Tuning an antibody Fv against a Staufen RNA-binding domain

The target was a double-stranded RNA-binding domain from the maternal effect protein Staufen of Drosophila melanogaster. Its binding site was a largely hydrophobic helical surface bordered by loops.

Target sequence: HMKEQLLYLSKLLDFEVNFSDYPKGNHNEFLTIVTLSTHPPQICHGVGKSSEESQNDAASNALKILSK

Starting Fv: VH: QVQLQQSGPRLVRPSQTLSLTCAISGDSISSLLSMDSWIRQSPSRGLEWLGRTSPPQGWTNYYAVSVKSRITVNPDTSRNQFTLQLNSVTPEDTALYYCARTTYDYLEGELYDYWGQGTLVTVSS VL: QSALTQPASVSGSPGQSITISCTGTSSDIGYDDFVSWYQQHPDKAPKVLLYDVSKRASGVSSRFSGSKSGNTASLTISGLQAEDQADYHCSSLTSSYIWVFGGGTKLTVL

This is the structural model for those sequences.
Amino acid sequence: HMKEQLLYLSKLLDFEVNFSDYPKGNHNEFLTIVTLSTHPPQICHGVGKSSEESQNDAASNALKILSK
Amino acid sequence: QVQLQQSGPRLVRPSQTLSLTCAISGDSISSLLSMDSWIRQSPSRGLEWLGRTSPPQGWTNYYAVSVKSRITVNPDTSRNQFTLQLNSVTPEDTALYYCARTTYDYLEGELYDYWGQGTLVTVSS
Amino acid sequence: QSALTQPASVSGSPGQSITISCTGTSSDIGYDDFVSWYQQHPDKAPKVLLYDVSKRASGVSSRFSGSKSGNTASLTISGLQAEDQADYHCSSLTSSYIWVFGGGTKLTVL
């Protein structure tokens, strides 16, 4: 549910979030790149066995950076 | 624990600028999952949100339509505080002024509000 | 004139349930789910009860609940207690990314 929290915050605090999903060439391996329009811009990645898992992993990493 | 402490004058003459300061302790004003606001309250208008500043996009500011031409909210990161400046005041600006801070804890999934003690500002000659 | 319309006053007896309405437009209450409710006792700053329509703030009793239908949000207080006597305010984020408040409702516990 980390993706939902990130999107909620992007609406509340008025920044943009973009997810880009990539298969890693291995069966059931996915990479997601998430970019945030914050100042400075943030780029994080996540991995998982599905697009959903990799997006949530990327969002978790983004939330950690934003919480510093 | 986060606390907000307000300071500023209690009497301002018409046409002058009202300036108030809100000092934050227990948290950094630069925390990205936060926003800082000014709200005022009067018997005739009730609670009135005036404006905010927040850091994610380099200090994005939004202001209520009713005061947008006269208001500025400024962060001061070196002093961990934020200010309200309201230009060209009239007696209609007499009110109890509050600062407030909203933070988000992503691990708990919760929003927290913190309010200053309030400053009653009278605008009269 | 407040942007959101609340009844000026409501009353109830201990143990009863009461509901306070907050009506706006498709540009505020009806736009998204950033709707909050605040309780304010005399000479005190407001305290958030609910945010995101129905989510209770930390430490707030489950007697307080919230909902929204169309352009109207509602705060319901069940099991009314004397300490619930206070002013109640709603607020909403608008499509212009500014916040607006209702006019406030004075709750009297009889």
């Amino acid at each position: 549910h980390m993706k939902e929290q990130l999107l909620y915050l992007s609406k509340l605090l008025d920044f943009e979030v973009n997810f880009s999903d990539y298969p890693k060439g291995n069966h059931n391996e996915f990479l997601t790149i998430v970019t945030l329009s914050t100042h400075p811009p943030q780029i994080c990645h996540g991995v998982g066995k599905s697009s959903e898992e990799s997006q949530n992993d990327a969002a978790s990493n983004a939330l950690k950076i934003l919480s510093k | 624990q986060v606390q907000l402490q307000q300071s500023g004058p209690r009497l301002v003459r018409p046409s002058q600028t009202l300036s108030l300061t809100c000092a934050i302790s227990g948290d950094s004003i630069s925390s990205l999952l936060s926003m800082d606001s000014w709200i005022r309250q009067s018997p005739s208008r009730g609670l009135e949100w005036l404006g905010r500043t927040s850091p994610p996009q380099g200090w994005t500011n939004y202001y209520a339509v009713s005061v947008k031409s006269r208001i500025t909210v400024n962060p001061d990161t070196s002093r961990n505080q934020f200010t309200l400046q309201l230009n060209s005041v009239t007696p209609e600006d007499t009110a109890l002024y509050y600062c407030a801070r909203t933070t988000y804890d992503y691990l708990e999934g919760e929003l927290y509000d913190y309010w200053g003690q309030g400053t009653l500002v009278t605008v009269s000659s | 004139q407040s942007a959101l319309t609340q009844p000026a006053s409501v009353s109830g007896s201990p143990g009863q349930s009461i509901t306070i309405s907050c009506t706006g437009t498709s540009s505020d209450i009806g736009y998204d789910d950033f709707v909050s409710w605040y309780q304010q006792h005399p000479d005190k700053a407001p305290k958030v009860l609910l945010y995101d329509v129905s989510k209770r703030a930390s430490g707030v009793s489950s007697r307080f609940s919230g909902s929204k239908s169309g352009n109207t949000a509602s705060l319901t207080i069940s099991g009314l207690q004397a300490e619930d006597q206070a002013d109640y305010h709603c607020s909403s984020l608008t499509s212009s990314y500014i916040w607006v408040f209702g006019g406030g409702t004075k709750l009297t516990v009889l």

Residues are numbered sequentially along each chain, not by an antibody scheme. All structures and outcomes here came from computation, and no affinity was measured.

The target's helices presented Met2, Gln5, Tyr8, Leu9, Lys11, Leu12 and Leu13 together with Leu63, Lys64, Leu66 and Ser67, while its loops supplied Asp14, Phe15 and Ser37 to Pro40. The heavy chain covered most of this site, and the light chain lay against target Tyr8, Lys11 and Leu12. Each candidate was built on the current lead, initially the starting Fv, and compared with it.

Candidate 1 combined heavy L33Y in CDR-H1 with heavy Y106F in CDR-H3 and ranked far worse. Heavy Leu33 had rested against target Leu9, Leu66 and Ser67, while heavy Tyr106 had reached target Met2, Leu63, Lys64 and Ser67. The candidate could not be placed reliably on the target, so its contacts offered no explanation.

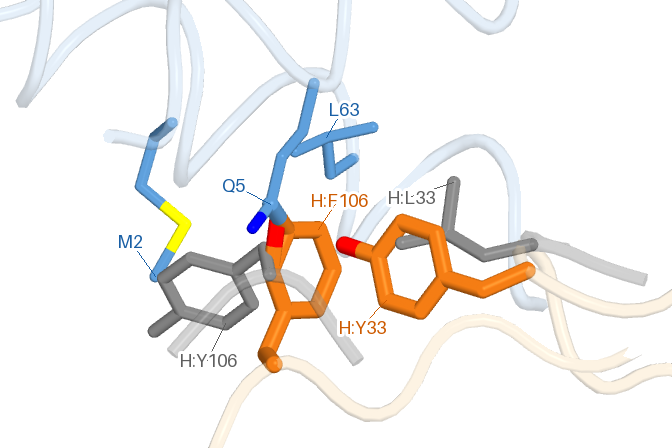
Heavy L33Y and Y106F are shown near target Met2, Gln5 and Leu63, with the old binder laid onto the new pose, old side chains in gray, new ones in orange and target residues in blue. Each close-up shows one of several predicted models, with close polar atoms joined by dashes; the text counts only contacts that most of the models share.

Candidate 2, with heavy L32S in CDR-H1 and heavy Y106T, was disfavored by the calculation. Serine exchanged a hydrophobic contact with target Leu66 for a hydrogen bond to its backbone, and threonine replaced the tyrosine's broad contacts with a hydrogen bond to target Ser67. Light Tyr97 also engaged target Lys11, but these gains apparently did not repay the lost packing.

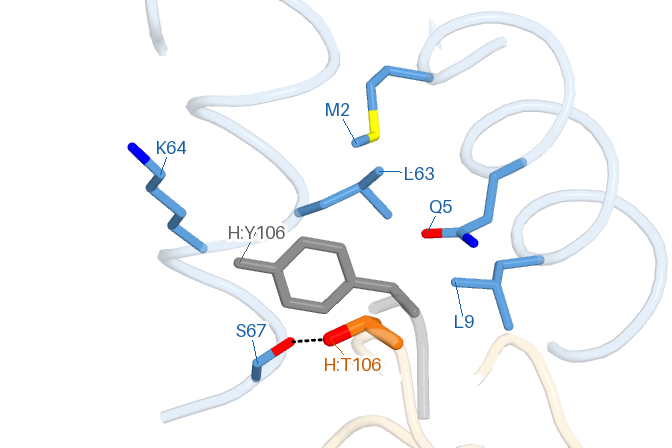
Heavy Y106T is shown with target Met2, Gln5, Leu63, Lys64 and Ser67.

Candidate 3 carried heavy L33W plus Y106L and L111M in CDR-H3, and predicted affinity fell sharply. Tryptophan added contact with target Leu63, but heavy Leu106 left the tyrosine's patch for target Gln5, Tyr8 and Leu9, and heavy Met111 found no stable partner. Hydrogen bonds from heavy Arg52 to the target Leu12 backbone and from heavy Tyr104 to target Gln5 disappeared, suggesting a disturbance well beyond the edited residues.

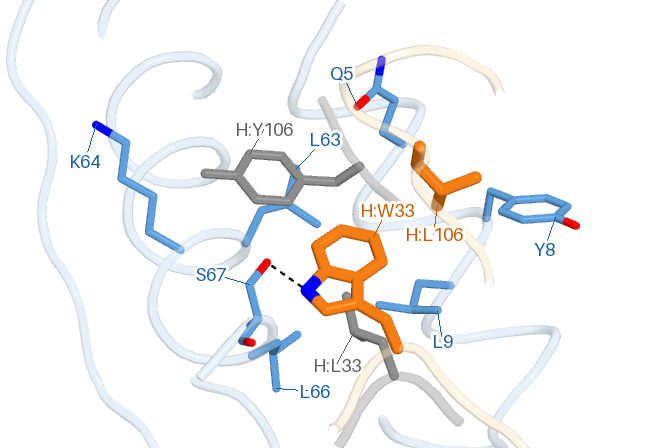
Heavy L33W and Y106L are shown with target Gln5, Tyr8, Leu9, Leu63, Leu66 and Ser67.

Candidate 4 made the single edit heavy Q57R in CDR-H2, which was predicted to strengthen binding. Glutamine had hydrogen-bonded to the backbone of target Asp14 and leaned on target Phe15. Arginine kept both interactions, lay against the aspartate and formed a salt bridge with it. Pairing a positive charge with this acidic loop residue, at no cost to existing contacts, probably explained the gain. This candidate became the current lead.

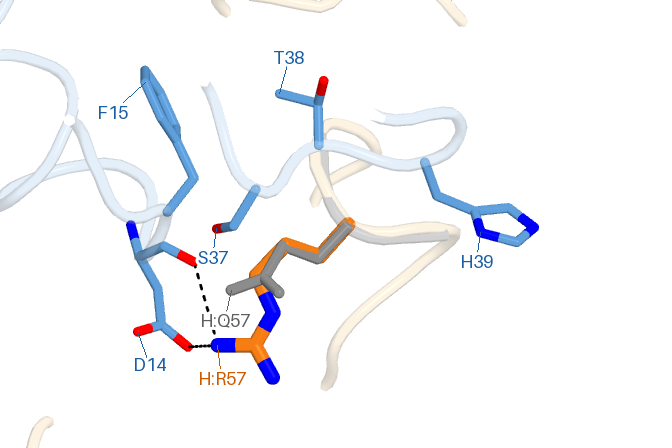
Heavy Q57R is shown with target Asp14, Phe15 and Ser37 to His39.

Candidate 5 brought together heavy R57Q, heavy E110R in CDR-H3 and light D32N in CDR-L1, and it ranked worse. Glutamine gained hydrogen bonds to target His39 but gave up the salt bridge, and heavy Arg52 lost its bond to the target backbone. Neither heavy Arg110 nor light Asn32 held a lasting contact, so the missing charge pair was the likeliest cause, although all three edits altered charge.

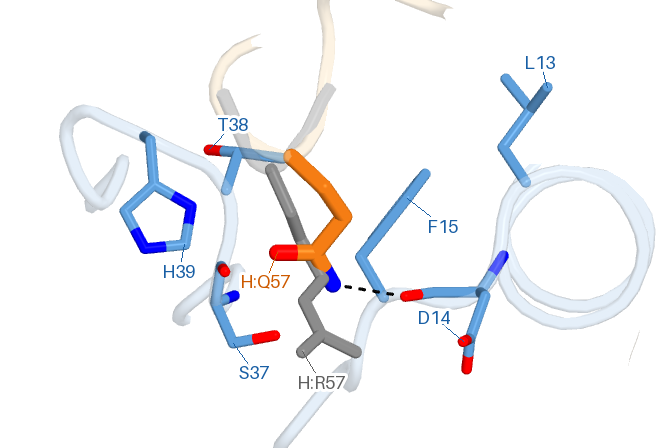
Heavy R57Q is shown with target Asp14, Phe15 and His39.

In candidate 6, heavy M35T in CDR-H1, heavy R57K and light L93F in CDR-L3 were together predicted to be deleterious. Heavy Met35 had covered target Leu12 and Leu13, whereas the shorter threonine only grazed the latter. Lysine stayed against target Phe15 but made neither of arginine's polar interactions with target Asp14, suggesting that positive charge alone was insufficient. New contacts from light Phe93 to target Lys11 and Leu12 did not rescue the combination.

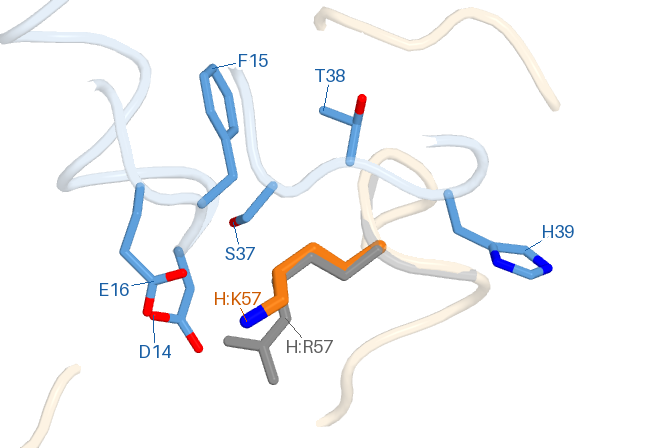
Heavy R57K is shown with target Asp14, Phe15, Glu16 and His39.

Candidate 7 paired heavy G109D in CDR-H3 with light Y97Q in CDR-L3, and predicted affinity fell. Aspartate made fuller contact with target Gln5 than glycine had, while heavy Tyr104 lost its packing there and heavy Met35 lost target Leu13. Light Gln97 stayed against target Asp14 but, of the tyrosine's hydrogen bonds to the backbones of target Lys11 and Asp14, kept only the former. Either edit could have been responsible.

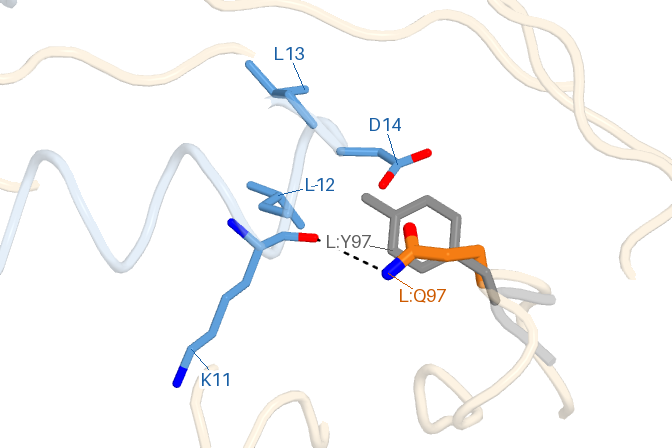
Light Y97Q is shown with target Lys11 to Asp14.

Candidate 8, carrying heavy M35E, R57Q and L111K, was strongly disfavored by the calculation. Glutamate lost the methionine's hold on target Leu12 and Leu13, and lysine merely brushed target Tyr8. Glutamine found a hydrogen bond to target Ser37 but again lacked the salt bridge. Placing two charges beside a hydrophobic surface probably compounded that loss, since charged groups are costly to remove from water.

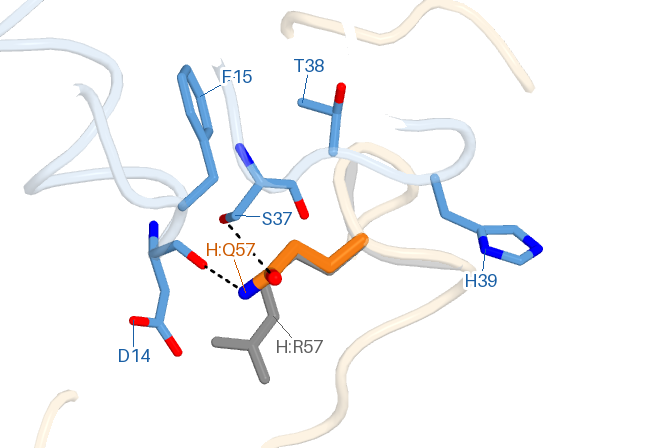
Heavy R57Q is shown with target Asp14, Phe15 and Ser37.

Candidate 9 introduced heavy L32Y and L33F along with heavy P56I in CDR-H2, and it ranked slightly better. Heavy Tyr32 kept the contact with target Leu66 and added a hydrogen bond to the target His39 backbone. Heavy Phe33 extended the leucine's contacts to target Leu63. Heavy Ile56 retained the proline's contact with target Leu13 and its backbone bond to target His39, while also reaching target Phe15 and Thr38.

Elsewhere, heavy Leu111 settled against target Tyr8, but heavy Tyr106 lost its backbone bond to target Gln5 and its contacts with target Lys64 and Ser67. That trade may explain why fuller hydrophobic coverage brought only a small gain. All three edits were carried forward.

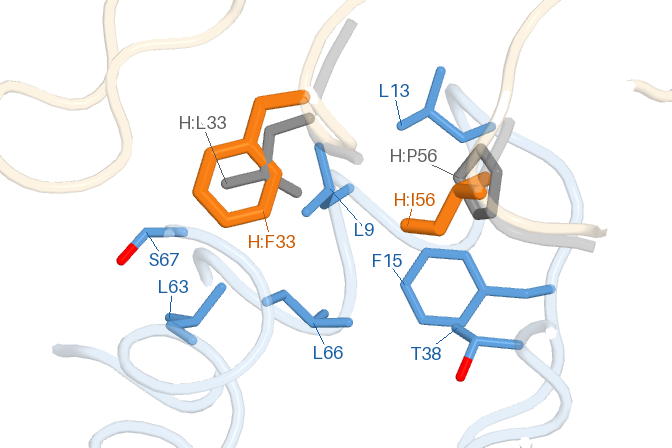
Heavy L33F and P56I are shown with target Leu9, Leu13, Phe15, Thr38, Leu63 and Leu66.

With heavy I56L and R57H, candidate 10 was predicted to weaken binding greatly. Leucine reproduced the isoleucine's contacts. Histidine bonded to the backbones of target Leu13 and Asp14 but, being shorter than arginine and usually neutral, was a poor substitute in the salt bridge, which vanished. This seemed the likeliest cause, although heavy Tyr32 and light Tyr97 also lost hydrogen bonds to the target backbone.

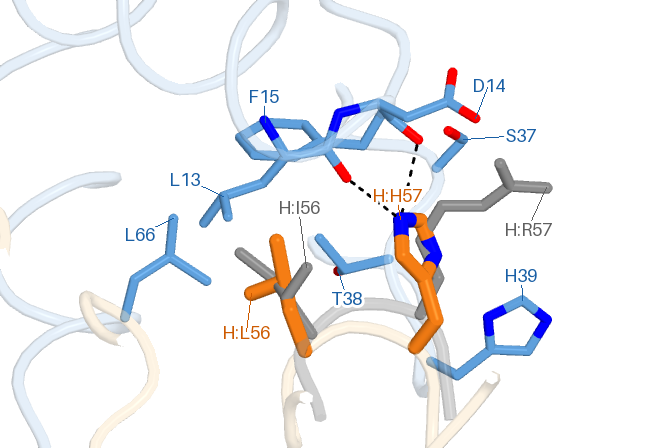
Heavy I56L and R57H are shown with target Leu13, Asp14, Phe15, Thr38 and His39.

Candidate 11 combined heavy Y32F, Y106T and L111F and ranked worse. Without a hydroxyl, heavy Phe32 could not bond to target His39. Heavy Thr106 regained the backbone bond to target Gln5 but no longer reached target Met2 and Leu63, and heavy Phe33 lost the latter too. Heavy Tyr104 also lost its bond to target Gln5. Together, these losses seemed to outweigh the added contact between heavy Phe111 and target Leu12.

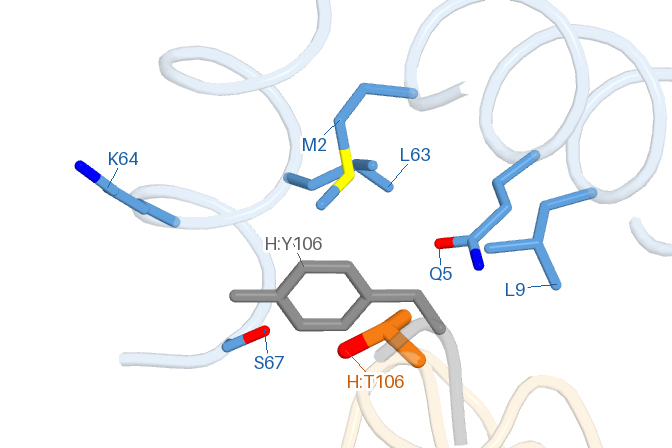
Heavy Y106T is shown with target Met2, Gln5, Leu9 and Leu63.

Candidate 12, with heavy S34A in CDR-H1 and light Y97Q, was favored by the calculation. Alanine, like serine, only skimmed target Leu13. Glutamine remained against target Asp14 without the tyrosine's bond to the target Lys11 backbone, and heavy Met35 lost target Leu12. The contacts did not explain the improvement. Light Y97Q had also appeared in the disfavored candidate 7, a reminder that a combined result cannot be assigned to one edit. Both edits entered the current lead.

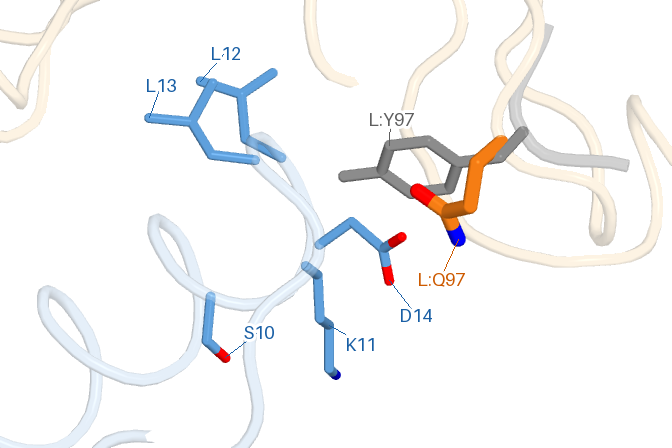
Light Y97Q is shown with target Ser10 to Asp14.

Candidate 13 contained only light D32E, which was predicted to be neutral. Both acidic side chains made just glancing contact with target Lys11, so the extra length produced no salt bridge. The edit was not retained.

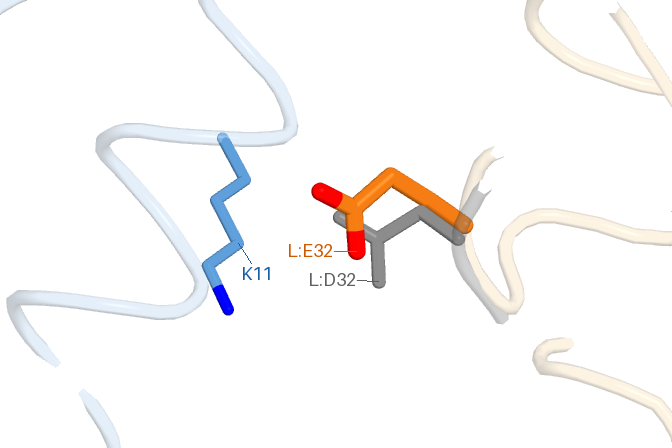
Light D32E is shown with target Lys11.

Candidate 14 paired heavy Y32F with light Q97N and ranked about the same. Phenylalanine stayed against target Leu66 but lost the bond to target His39, while asparagine added a hydrogen bond to the existing contact with target Asp14. The changes may have cancelled, or each may have mattered little. The current lead stayed unchanged.

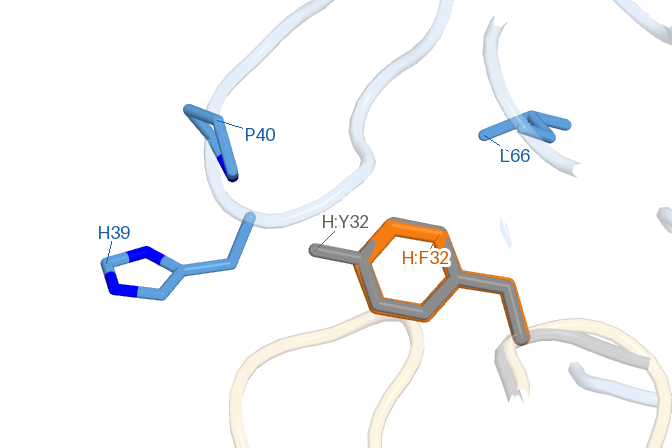
Heavy Y32F is shown with target His39, Pro40 and Leu66.

Candidate 15 carried heavy Y104V and Y106I in CDR-H3, and predicted affinity fell. Valine still met target Tyr8 and Leu9 but could not make the tyrosine's hydrogen bond to target Gln5. Isoleucine lay against target Gln5, Leu9 and Leu63, giving up target Met2 and the backbone bond to target Gln5. Aliphatic packing apparently could not replace the two tyrosines' combination of reach and hydrogen bonding.

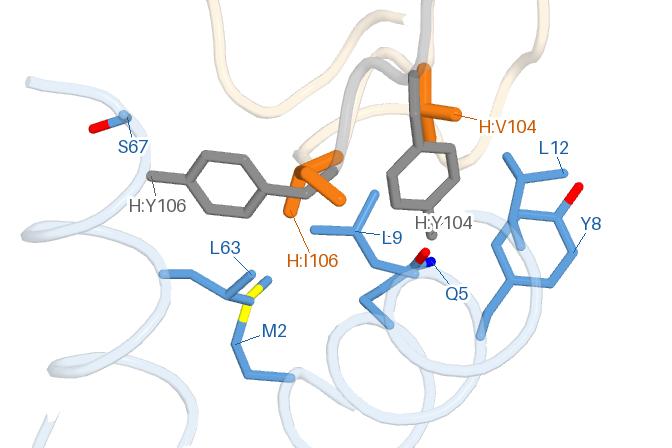
Heavy Y104V and Y106I are shown with target Met2, Gln5, Tyr8, Leu9 and Leu63.

In candidate 16, heavy Y106F and light Q97R were together predicted to weaken binding. Phenylalanine kept target Met2 and Leu63, but the backbone bond to target Gln5 was lost, as was the bond from heavy Tyr32 to target His39. Light Arg97 bonded to the target Lys11 backbone and left target Asp14 rather than pairing with it. The lost interactions may account for the result, but neither edit was tested alone.

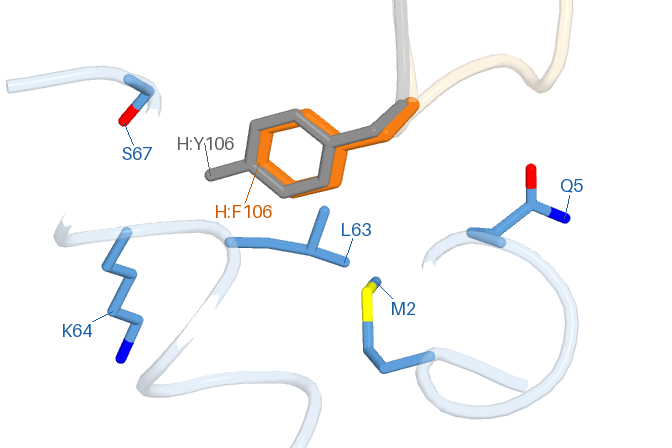
Heavy Y106F is shown with target Met2, Gln5, Leu63, Lys64 and Ser67.

The best design overall was candidate 12, which carried heavy L32Y, L33F, S34A, P56I and Q57R with light Y97Q. It ranked far better than the starting Fv, and its interface was predicted with confidence.

Final Fv: VH: QVQLQQSGPRLVRPSQTLSLTCAISGDSISSYFAMDSWIRQSPSRGLEWLGRTSPIRGWTNYYAVSVKSRITVNPDTSRNQFTLQLNSVTPEDTALYYCARTTYDYLEGELYDYWGQGTLVTVSS VL: QSALTQPASVSGSPGQSITISCTGTSSDIGYDDFVSWYQQHPDKAPKVLLYDVSKRASGVSSRFSGSKSGNTASLTISGLQAEDQADYHCSSLTSSQIWVFGGGTKLTVL

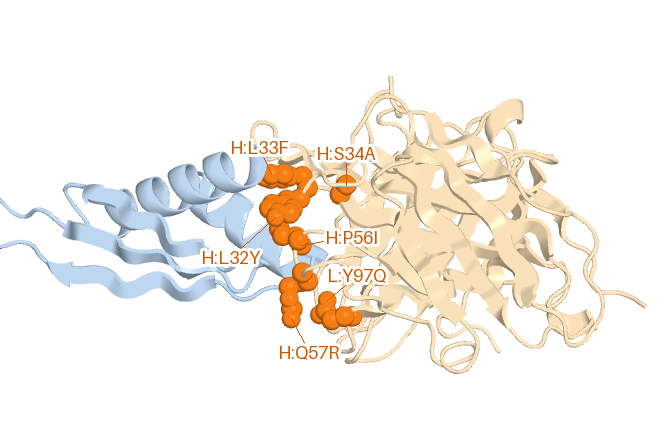
The whole final complex is shown with the target in pale blue, the binder in pale orange and side chains that differ from the start as orange spheres.

For this target, the predictions most clearly favored arginine at heavy 57, where it engaged both the backbone and the charge of target Asp14. They also favored hydrophobic coverage of the leucine-rich helices and adjoining loops, with heavy Tyr32, Phe33 and Ile56 giving a slight gain as a group and heavy Met35 remaining on target Leu13. In CDR-H3, the favored designs kept tyrosines at heavy 104 and 106, spanning target Met2, Tyr8, Leu9 and Leu63 while bonding to target Gln5.

Heavy Ala34 and light Gln97 were favored as a pair, for no evident structural reason. Heavy Tyr62 at target Asp14, and light Phe34 and Asp52 around target Tyr8, also supported the modelled interface but were never varied.

The predictions disfavored every candidate that replaced heavy Arg57 or Tyr106, as well as those that put small or charged side chains at heavy 35 or a charge at heavy 111, although these edits always came with others. Overall, they favored keeping the hydrophobic surface covered and placing a well-matched positive charge at its acidic edge.